Mutating an antibody against a bacterial receiver domain

The target is the bacterial Cyclic-phosphate processing Receiver domain-containing protein: MKVYLDDERPTPDGWVSARWPEDVISLLKSGRVTHISLDHDLGDDKHGTGYDVLKWIEREVATASFDPPEISIHTSNVSARQKMQLAVSSIKRFTGK

The starting antibody Fv, numbered sequentially along each chain, is: VH: QVQLQESGPGLVKPSETLSLTCTVSGFSISSYNSHWVRQAPGKGLEWLGVIHYSGNAIYNTPFTSRLTISVDTSKNQFSLKLSSVTAADTAVYYCARLSSRDDSHWGQGTLVTVSS VL: EIVLTQSPDFQSVTPKEKVTITCRASQSVKSYLHWYQQKPDQSPKLLIKHASTLVSGIPSRFSGSGSGTDFTLTINSLEAEDAATYYCQQLYEVRTTFGQGTKLEIK

Structure prediction before any mutation:
């Protein structure tokens, strides 16, 4: 399963749409997710951002032996993309992916 | 059936290196983080560290200068080396598969005595 | 480091009584708190995972509750075989820690 987190952009063909970080996290816990593509800005930062998904993955890799999916970032937010890419690099370095 | 089994010398001289191996069966070590925990006689449980199958390890702070944990995925094994041991390192050493969400699995433990 | 403090350190108990053991964390661990039983010369045995989930094969007289910083293990009707040392463990962060232990003995 491929999961696309966004509040506005149309979901690509063959991908499952997700609205909030908790929706992605629920799907990730199923073990069936092979790819995720994350926007950062979802319309309400207090509810959550795409970065919350990456923080969750970092924790679960280290504490629950979580096997992360392939991770892509599709946000147009330049500063958010930078911190999200650092988190992706950290996950890859730790897991050797 | 998940099993973990510690092996190695039960007696180590002071100042030398304590070396243990955990042999795992019933699951692939490449799918789980692997932990070492010890327990001095009459004392509580002390976490030593964890290793991911990629070879990345995180150690309990007091042990960062003396402890090395390593993994050999081809043998389904992971290992512990603790250098410069003293009598304070005398303990039962456990290998374990621990998780924040799933069941834990422990080896039976092996006593290592540090003595002249 | 997240410190876990158990209470009491030791308790002498009569069979069939209710036993309560507490674990307090120095900061929130949410629900990532686990309970173990350890009998002499045995490895730790997981009783309760994720604060309140009873592990398969563990008697229903054991239960766990709490979240955040305050957690409780309860044995509703103590059996003689429950004499052991009990530990809480947090795995909220990768640097897991254990409580100091609570030893239960039979009167």
């Amino acid at each position: 399963m491929k999961v696309y987190l966004d509040d506005e952009r149309p979901t690509p063909d063959g991908w499952v749409s997700a609205r909030w970080p908790e929706d992605v996290i629920s799907l990730l816990k199923s073990g069936r997710v092979t790819h995720i593509s994350l926007d950062h800005d979802l319309g309400d930062d207090k509810h959550g951002t795409g970065y919350d998904v990456l923080k969750w993955i970092e924790r679960e890799v280290a504490t629950a032996s979580f096997d992360p999916p392939e991770i892509s970032i599709h946000t147009s937010n330049v500063s958010a993309r930078q911190k999200m890419q650092l988190a992706v690099s950290s996950i890859k370095r730790f897991t050797g992916k | 059936q998940v099993q973990l089994q510690e092996s190695g010398p039960g007696l180590v001289k002071p100042s030398e290196t304590l070396s243990l191996t955990c042999t795992v069966s019933g699951f692939s070590i490449s799918s789980y983080n692997s932990h070492w925990v010890r327990q001095a006689p009459g004392k509580g449980l002390e976490w030593l560290g964890v290793i991911h199958y990629s070879g990345n390890a995180i150690y309990n702070t007091p042990f960062t200068s003396r402890l090395t944990i390593s993994v050999d995925t081809s043998k389904n094994q992971f290992s512990l080396k603790l250098s410069s041991v003293t009598a304070a390192d005398t303990a039962v050493y456990y290998c374990a598969r621990l998780s924040s969400r799933d069941d834990s699995h422990w080896g039976q433990g092996t006593l290592v005595t540090v003595s002249s | 480091e997240i410190v876990l403090t158990q209470s009491p350190d030791f308790q002498s108990v009569t069979p069939k009584e209710k036993v309560t053991i507490t674990c307090r964390a120095s900061q929130s661990v949410k629900s990532y708190l686990h309970w173990y039983q350890q009998k002499p010369d045995q490895s730790p045995k997981l009783l309760i995972k994720h604060a309140s989930t009873l592990v398969s094969g563990i008697p229903s007289r054991f239960s766990g509750s709490g979240s955040g910083t305050d957690f409780t293990l309860t044995i509703n009707s103590l059996e003689a075989e429950d004499a052991a040392t009990y530990y809480c463990q947090q795995l909220y962060e990768v640097r897991t820690t254990f409580g100091q232990g609570t030893k239960l003995e039979i009167k």

Every structure and outcome here is a computed prediction, with no laboratory measurement behind it.

Heavy-chain Tyr53 has no stable contact with the target. Does mutating tyrosine 53 to serine weaken or strengthen the predicted association? It strengthens it, and this variant becomes the reference, the design that further mutations build on and are compared with. Ser53 has no stable contact either, but heavy-chain Arg101 now rests against target Glu60, so the benefit may be indirect.

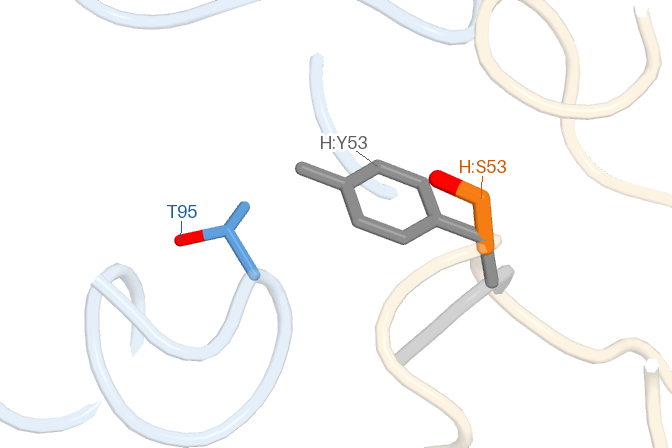
Heavy-chain tyrosine 53 to serine beside target Thr95, with the old side chain gray, the new one orange and the target blue. Throughout, dashed lines are the polar contacts of just the one model drawn; a bond that most other predictions lack is treated as absent in the text.

Heavy-chain Asn33 hydrogen-bonds to the backbone of target Val61 and Ala62, bonds to Ser65 through its own backbone, and lies against Ser65 and Phe94. Does asparagine 33 to serine raise predicted binding? It doesn't; it lowers it sharply. Ser33 keeps the Val61 bond and touches Ala62, but the antibody shifts. Despite new contacts elsewhere, heavy-chain Ser100 loses its bonds to target Thr63, and heavy-chain Asn56 its bond to Phe94. In this setting, the shorter side chain seems unable to support the existing network.

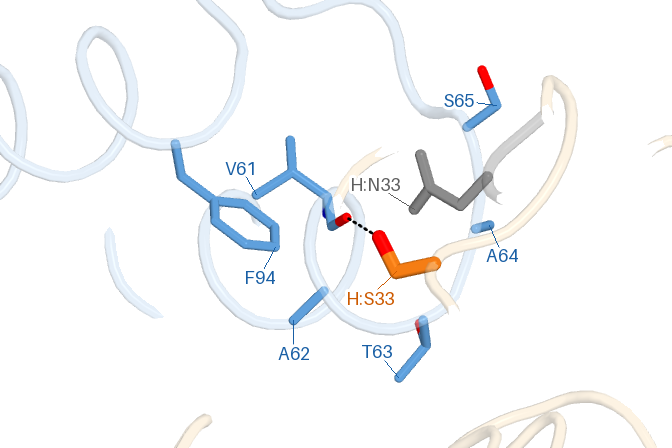
Heavy-chain asparagine 33 to serine, with target Val61 through Ser65 and Phe94.

Heavy-chain Ser31 only grazes target Ser65. Does serine 31 to glycine favour or disfavour modelled binding? It disfavours it. The faint contact remains, but heavy-chain Arg101 stops resting against target Glu60, and light-chain Lys30 approaches the similarly charged target Arg59. Glycine may make the loop too flexible.

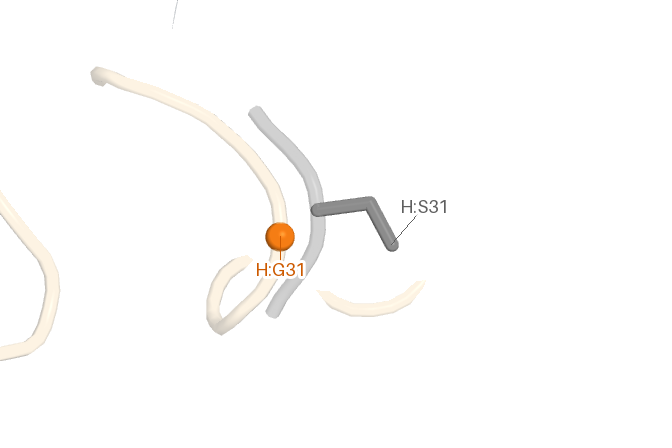
Heavy-chain serine 31 to glycine, with no target residue near enough to show.

Heavy-chain Ser99 brushes target Thr63 and Ala64. Does serine 99 to isoleucine do anything to predicted binding? Not really, so serine stays. Isoleucine sits against Ala64, but heavy-chain Ser100 loses a bond to Thr63 and heavy-chain Arg101 its packing against Glu60, perhaps cancelling the gain.

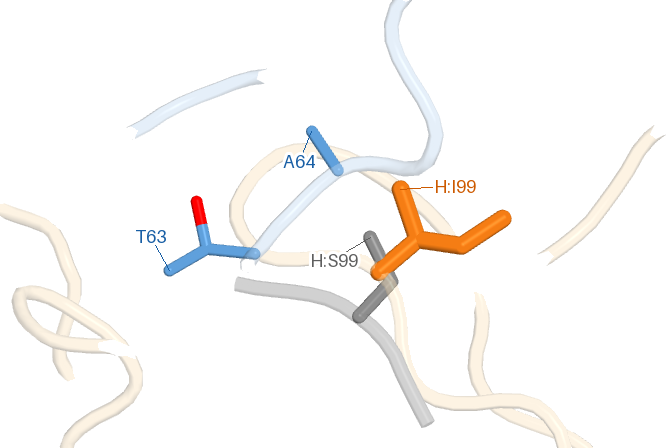
Heavy-chain serine 99 to isoleucine, with target Thr63 and Ala64.

Light-chain Arg95 makes no lasting contact with the target. Can arginine 95 to proline be regarded as beneficial for predicted engagement? Yes, and it joins Ser53 in the reference. The contacts do not explain why: proline gains none, and the same Thr63 bond and Glu60 packing disappear as in the previous variant. Proline restricts the backbone, so it may steady a useful loop shape.

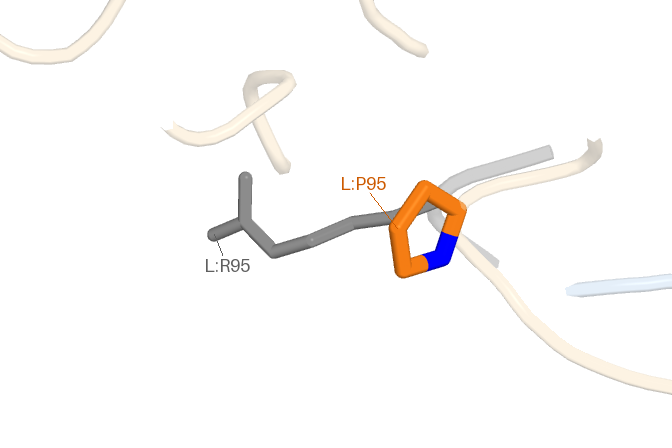
Light-chain arginine 95 to proline, with no target residue near enough to show.

Heavy-chain Ser100 lies against target Thr63, their backbones hydrogen-bonded, while light-chain Tyr32 skims target Arg59 and Glu60. Do serine 100 to methionine and tyrosine 32 to tryptophan together weaken or strengthen the computed association? They weaken it. Met100 preserves the Thr63 contacts, while Trp32 finds no steady partner. Extra bulk may be awkward here, but neither mutation can be blamed individually.

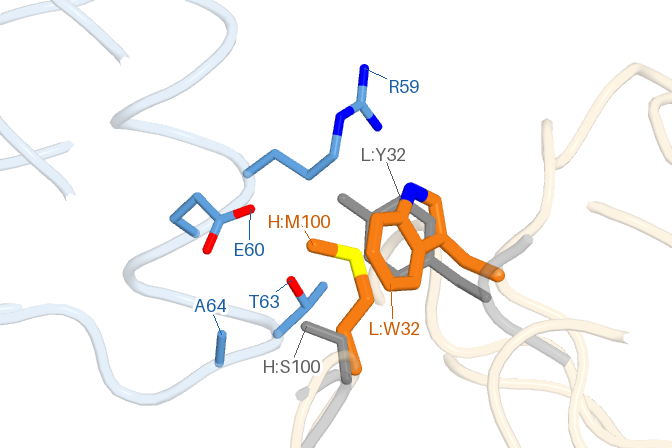
Heavy-chain serine 100 to methionine and light-chain tyrosine 32 to tryptophan, with target Arg59, Glu60, Thr63 and Ala64.

Heavy-chain Ser99 still lightly touches target Thr63 and Ala64 in the reference. Does serine 99 to aspartate raise predicted binding? It doesn't; the result is flat. Aspartate settles against Ala64 as isoleucine does, suggesting that this contact is worth little, whether the side chain is charged or greasy.

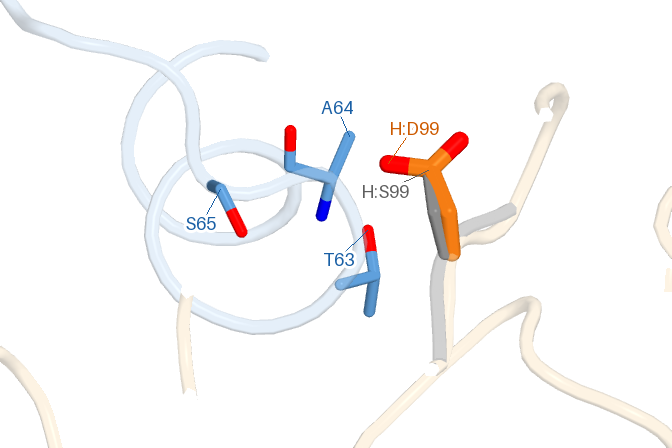
Heavy-chain serine 99 to aspartate, with target Thr63, Ala64 and Ser65.

Heavy-chain Asn33 bonds to target Val61, Ala62 and Ser65. Does asparagine 33 to threonine favour or disfavour modelled binding? It strongly disfavours it. Threonine bonds to the Ala62 backbone and touches Ala62 and Phe94, but lets go of Val61 and Ser65. Heavy-chain Ser100 also trades its Thr63 contacts for a bond to target Glu60. The short, branched side chain probably fits this stretch of backbone poorly.

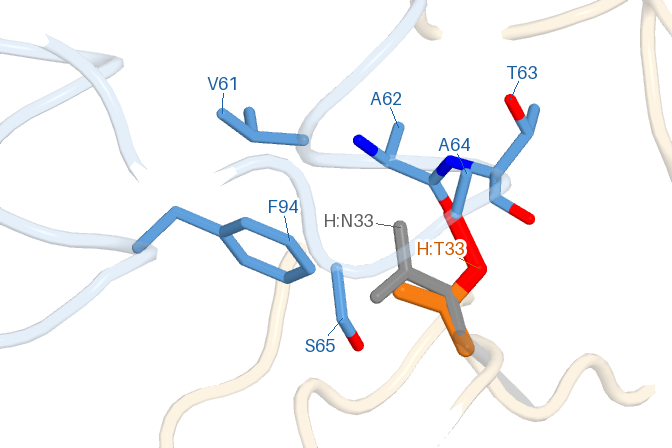
Heavy-chain asparagine 33 to threonine, the old binder overlaid on the new pose, with target Val61 through Ser65 and Phe94.

Heavy-chain Ser31 has just a glancing contact with target Ser65. Does serine 31 to tyrosine do anything to predicted binding at all? Not really, it's neutral. The ring adds no contact, and light-chain Lys30 again nears target Arg59. That approach alone is therefore unlikely to explain the glycine result, and this position seems to tolerate bulk better than flexibility.

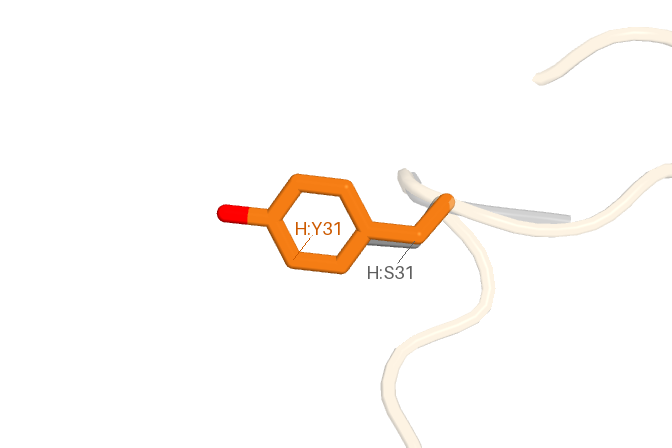
Heavy-chain serine 31 to tyrosine, with no target residue near enough to show.

Heavy-chain Tyr32 grazes target Ser65, while its neighbour Asn33 bonds to Val61, Ala62 and Ser65. Can tyrosine 32 to serine with asparagine 33 to leucine be regarded as beneficial? No, the pair is predicted to be detrimental. Ser32 still grazes Ser65, and Leu33 nestles against Ala62 through Ser65 and Phe94 without hydrogen bonds. Packing may be a poor substitute for those bonds, though the mutations are not tested separately.

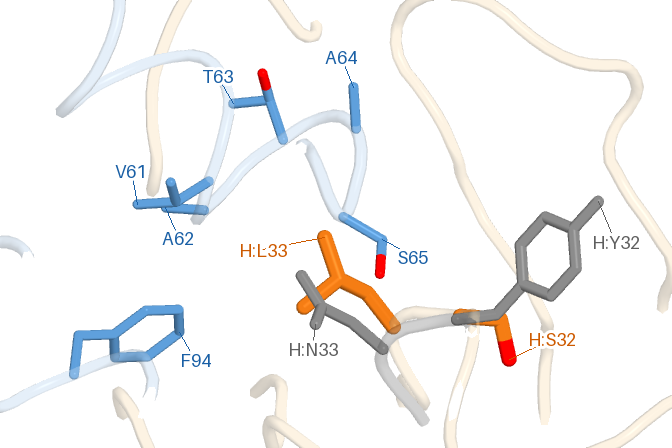
Heavy-chain tyrosine 32 to serine and asparagine 33 to leucine, with target Val61 through Ser65 and Phe94.

Heavy-chain Arg101 forms a salt bridge with target Glu60 and leans on Ala64. Does arginine 101 to serine weaken or strengthen the predicted association? It does neither. The bridge goes, leaving only a faint touch on Ala64. Pairing charges means stripping water from them, which may leave this bridge with little net value.

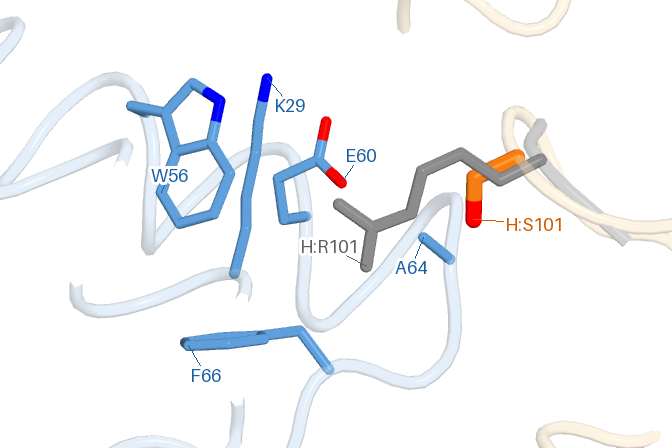
Heavy-chain arginine 101 to serine, with target Lys29, Trp56, Glu60, Ala64 and Phe66.

Light-chain Leu91 rests against target Thr63. Does leucine 91 to histidine raise computed binding? It doesn't; there is little change. Histidine covers the same threonine, so filling the space may matter more than the exact chemistry.

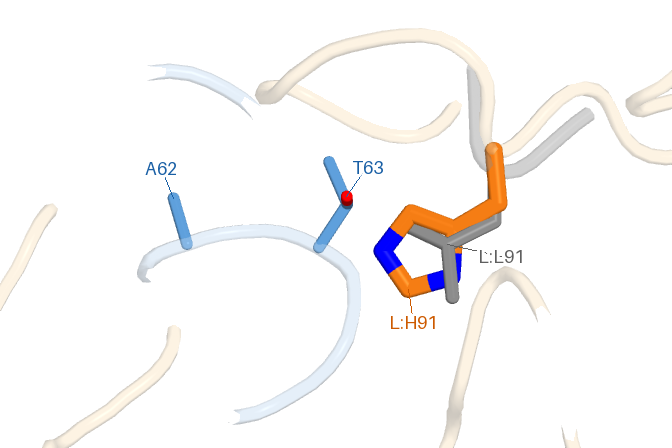
Light-chain leucine 91 to histidine, with target Ala62 and Thr63.

Heavy-chain His52 lies against target Phe94 and Thr95, and heavy-chain Leu98 just reaches target Thr63. Do histidine 52 to tyrosine and leucine 98 to phenylalanine favour or disfavour predicted binding? Together they disfavour it. Tyr52 keeps Phe94 but leaves Thr95 to touch Ala62 and bond to its backbone, while Phe98 remains peripheral. Heavy-chain Asn33 and Asn56 both lose their packing against Phe94. The larger ring at 52 may disturb that cluster, although Phe98 could share the blame.

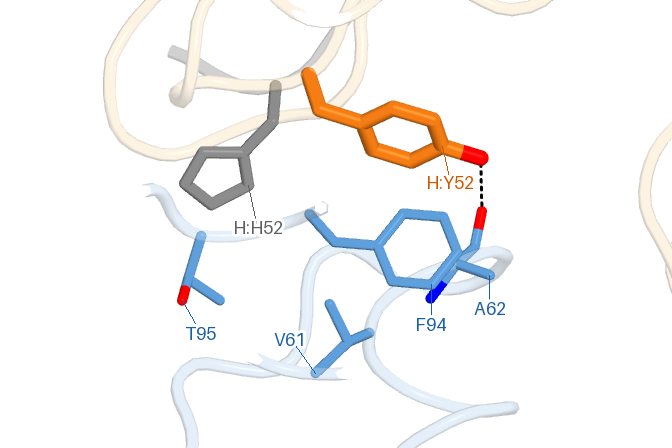
Heavy-chain histidine 52 to tyrosine, with target Val61, Ala62, Phe94 and Thr95.

Light-chain Tyr32 skims target Arg59 and Glu60. Does tyrosine 32 to aspartate do anything to modelled binding? Not really. Aspartate forms no stable contact, even with the positive Arg59, and the ring appears to contribute little in this pose.

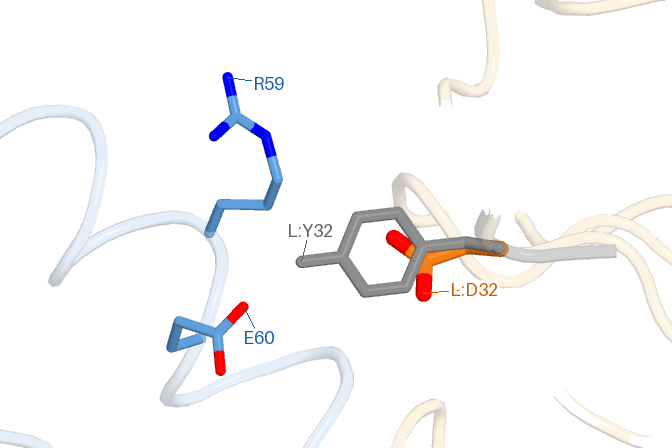
Light-chain tyrosine 32 to aspartate, with target Arg59 and Glu60.

The ring of heavy-chain His52 meets target Phe94 and Thr95. Can histidine 52 to threonine be regarded as beneficial for predicted engagement? No, it is highly detrimental. The antibody can no longer be placed reliably on the target, so there are no new contacts to interpret. Threonine is plausibly too small to replace the ring against Phe94.

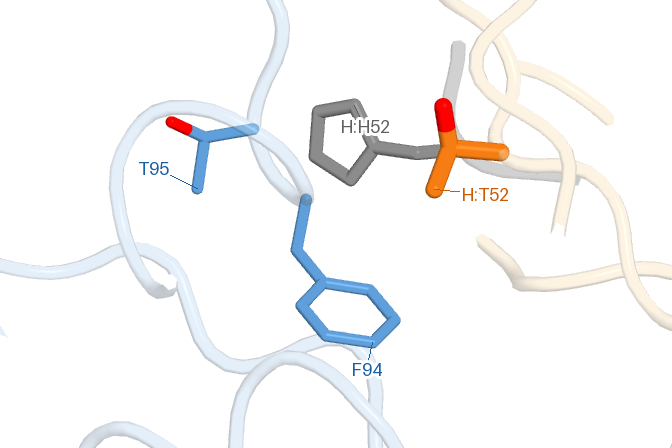
Heavy-chain histidine 52 to threonine, with target Phe94 and Thr95.

Light-chain Tyr92 lies against target Arg59. Does tyrosine 92 to aspartate weaken or strengthen the computed association? It does neither. A salt bridge to Arg59 replaces the packing, while light-chain Lys30 brings its positive charge near the same arginine. The gains and losses appear to balance.

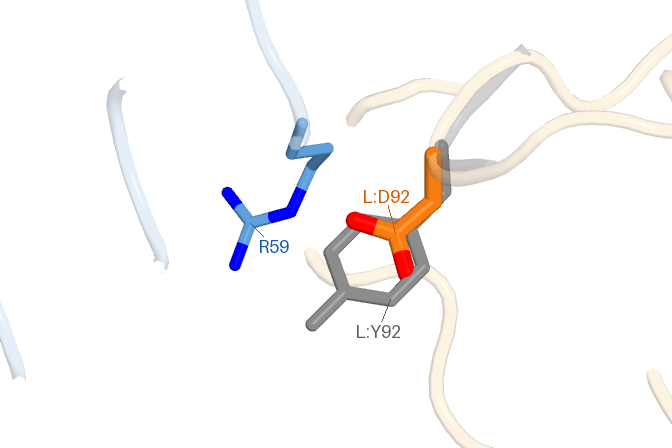
Light-chain tyrosine 92 to aspartate, with target Arg59.

Heavy-chain Asn33 bonds to target Val61, Ala62 and Ser65, and heavy-chain Ser100 pairs backbones with target Thr63. Does combining asparagine 33 to serine with serine 100 to asparagine raise predicted binding? It does, and both enter the reference. The antibody shifts, and Ser33 takes over the backbone pairing with Thr63, bonds to Val61 and Ser65, and fits against Ala62 and Thr63. Asn100 only brushes Arg59 and Thr63. Heavy-chain Tyr32, His35 and Val50 gain contacts with target Ser65, Ala62 and Phe94 respectively, while heavy-chain Ser54 and Asn56 lose bonds to Phe94 and Arg93, and light-chain Val94 leaves Ala62.

Ser33 alone fares very badly in the earlier variant, so Asn100 may help by releasing Thr63 to it. However, Asn100 is never tested alone, and that earlier variant also lacks light-chain Pro95.

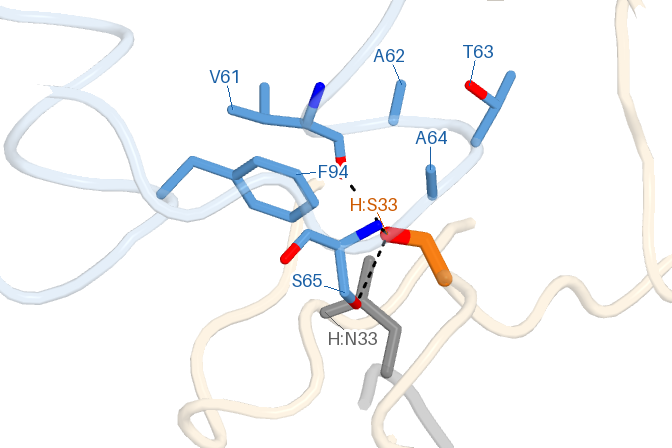
Heavy-chain asparagine 33 to serine, with target Val61 through Ser65 and Phe94.

Heavy-chain Ile51 has only marginal contact with target Ser65 and Phe94. Does isoleucine 51 to proline favour or disfavour predicted binding? It disfavours it. Proline grazes only Phe94. Heavy-chain Ser54 and Asn56 regain their bonds, but heavy-chain Tyr32 loses its bond to Ser65, and Ser33 its Val61 bond and Ala62 packing. Proline probably distorts the strand that supports these neighbouring loops.

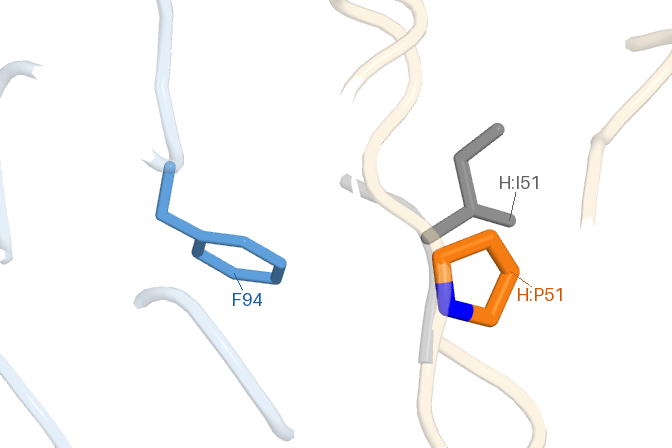
Heavy-chain isoleucine 51 to proline, with target Phe94.

The best design carries heavy-chain Ser33, Ser53 and Asn100 with light-chain Pro95. Its interface is confidently modelled, and it is predicted to bind far better than the start: VH: QVQLQESGPGLVKPSETLSLTCTVSGFSISSYSSHWVRQAPGKGLEWLGVIHSSGNAIYNTPFTSRLTISVDTSKNQFSLKLSSVTAADTAVYYCARLSNRDDSHWGQGTLVTVSS VL: EIVLTQSPDFQSVTPKEKVTITCRASQSVKSYLHWYQQKPDQSPKLLIKHASTLVSGIPSRFSGSGSGTDFTLTINSLEAEDAATYYCQQLYEVPTTFGQGTKLEIK

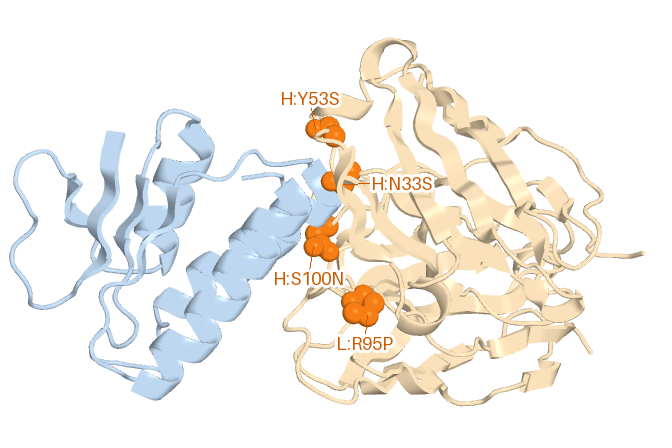
The final complex, with the target pale blue, the antibody pale orange and the mutated side chains as orange spheres.

The predictions favour a binder that hydrogen-bonds along target Val61 through Ser65, where a helix runs into a loop, and surrounds target Phe94. Heavy-chain position 33 does best with a small polar side chain: asparagine, or better, serine in the company of heavy-chain Asn100 and light-chain Pro95. Histidine is preferred at heavy-chain 52, where in the final design it bonds to the backbone of target Ser65 and Phe66 and joins heavy-chain Val50, Asn56 and Ile58 around Phe94. Serine is favoured over tyrosine at heavy-chain 53, and ends up bonding to Ser65.

The light chain covers target Lys55, Arg59 and Thr63 and seems more tolerant, at least before the pose shifts. Adding a salt bridge to Arg59, removing one from Glu60 or packing against Ala64 makes little predicted difference. On the heavy chain, the predictions argue against glycine at 31, proline at 51, threonine at 33 or 52, and serine at 33 on its own.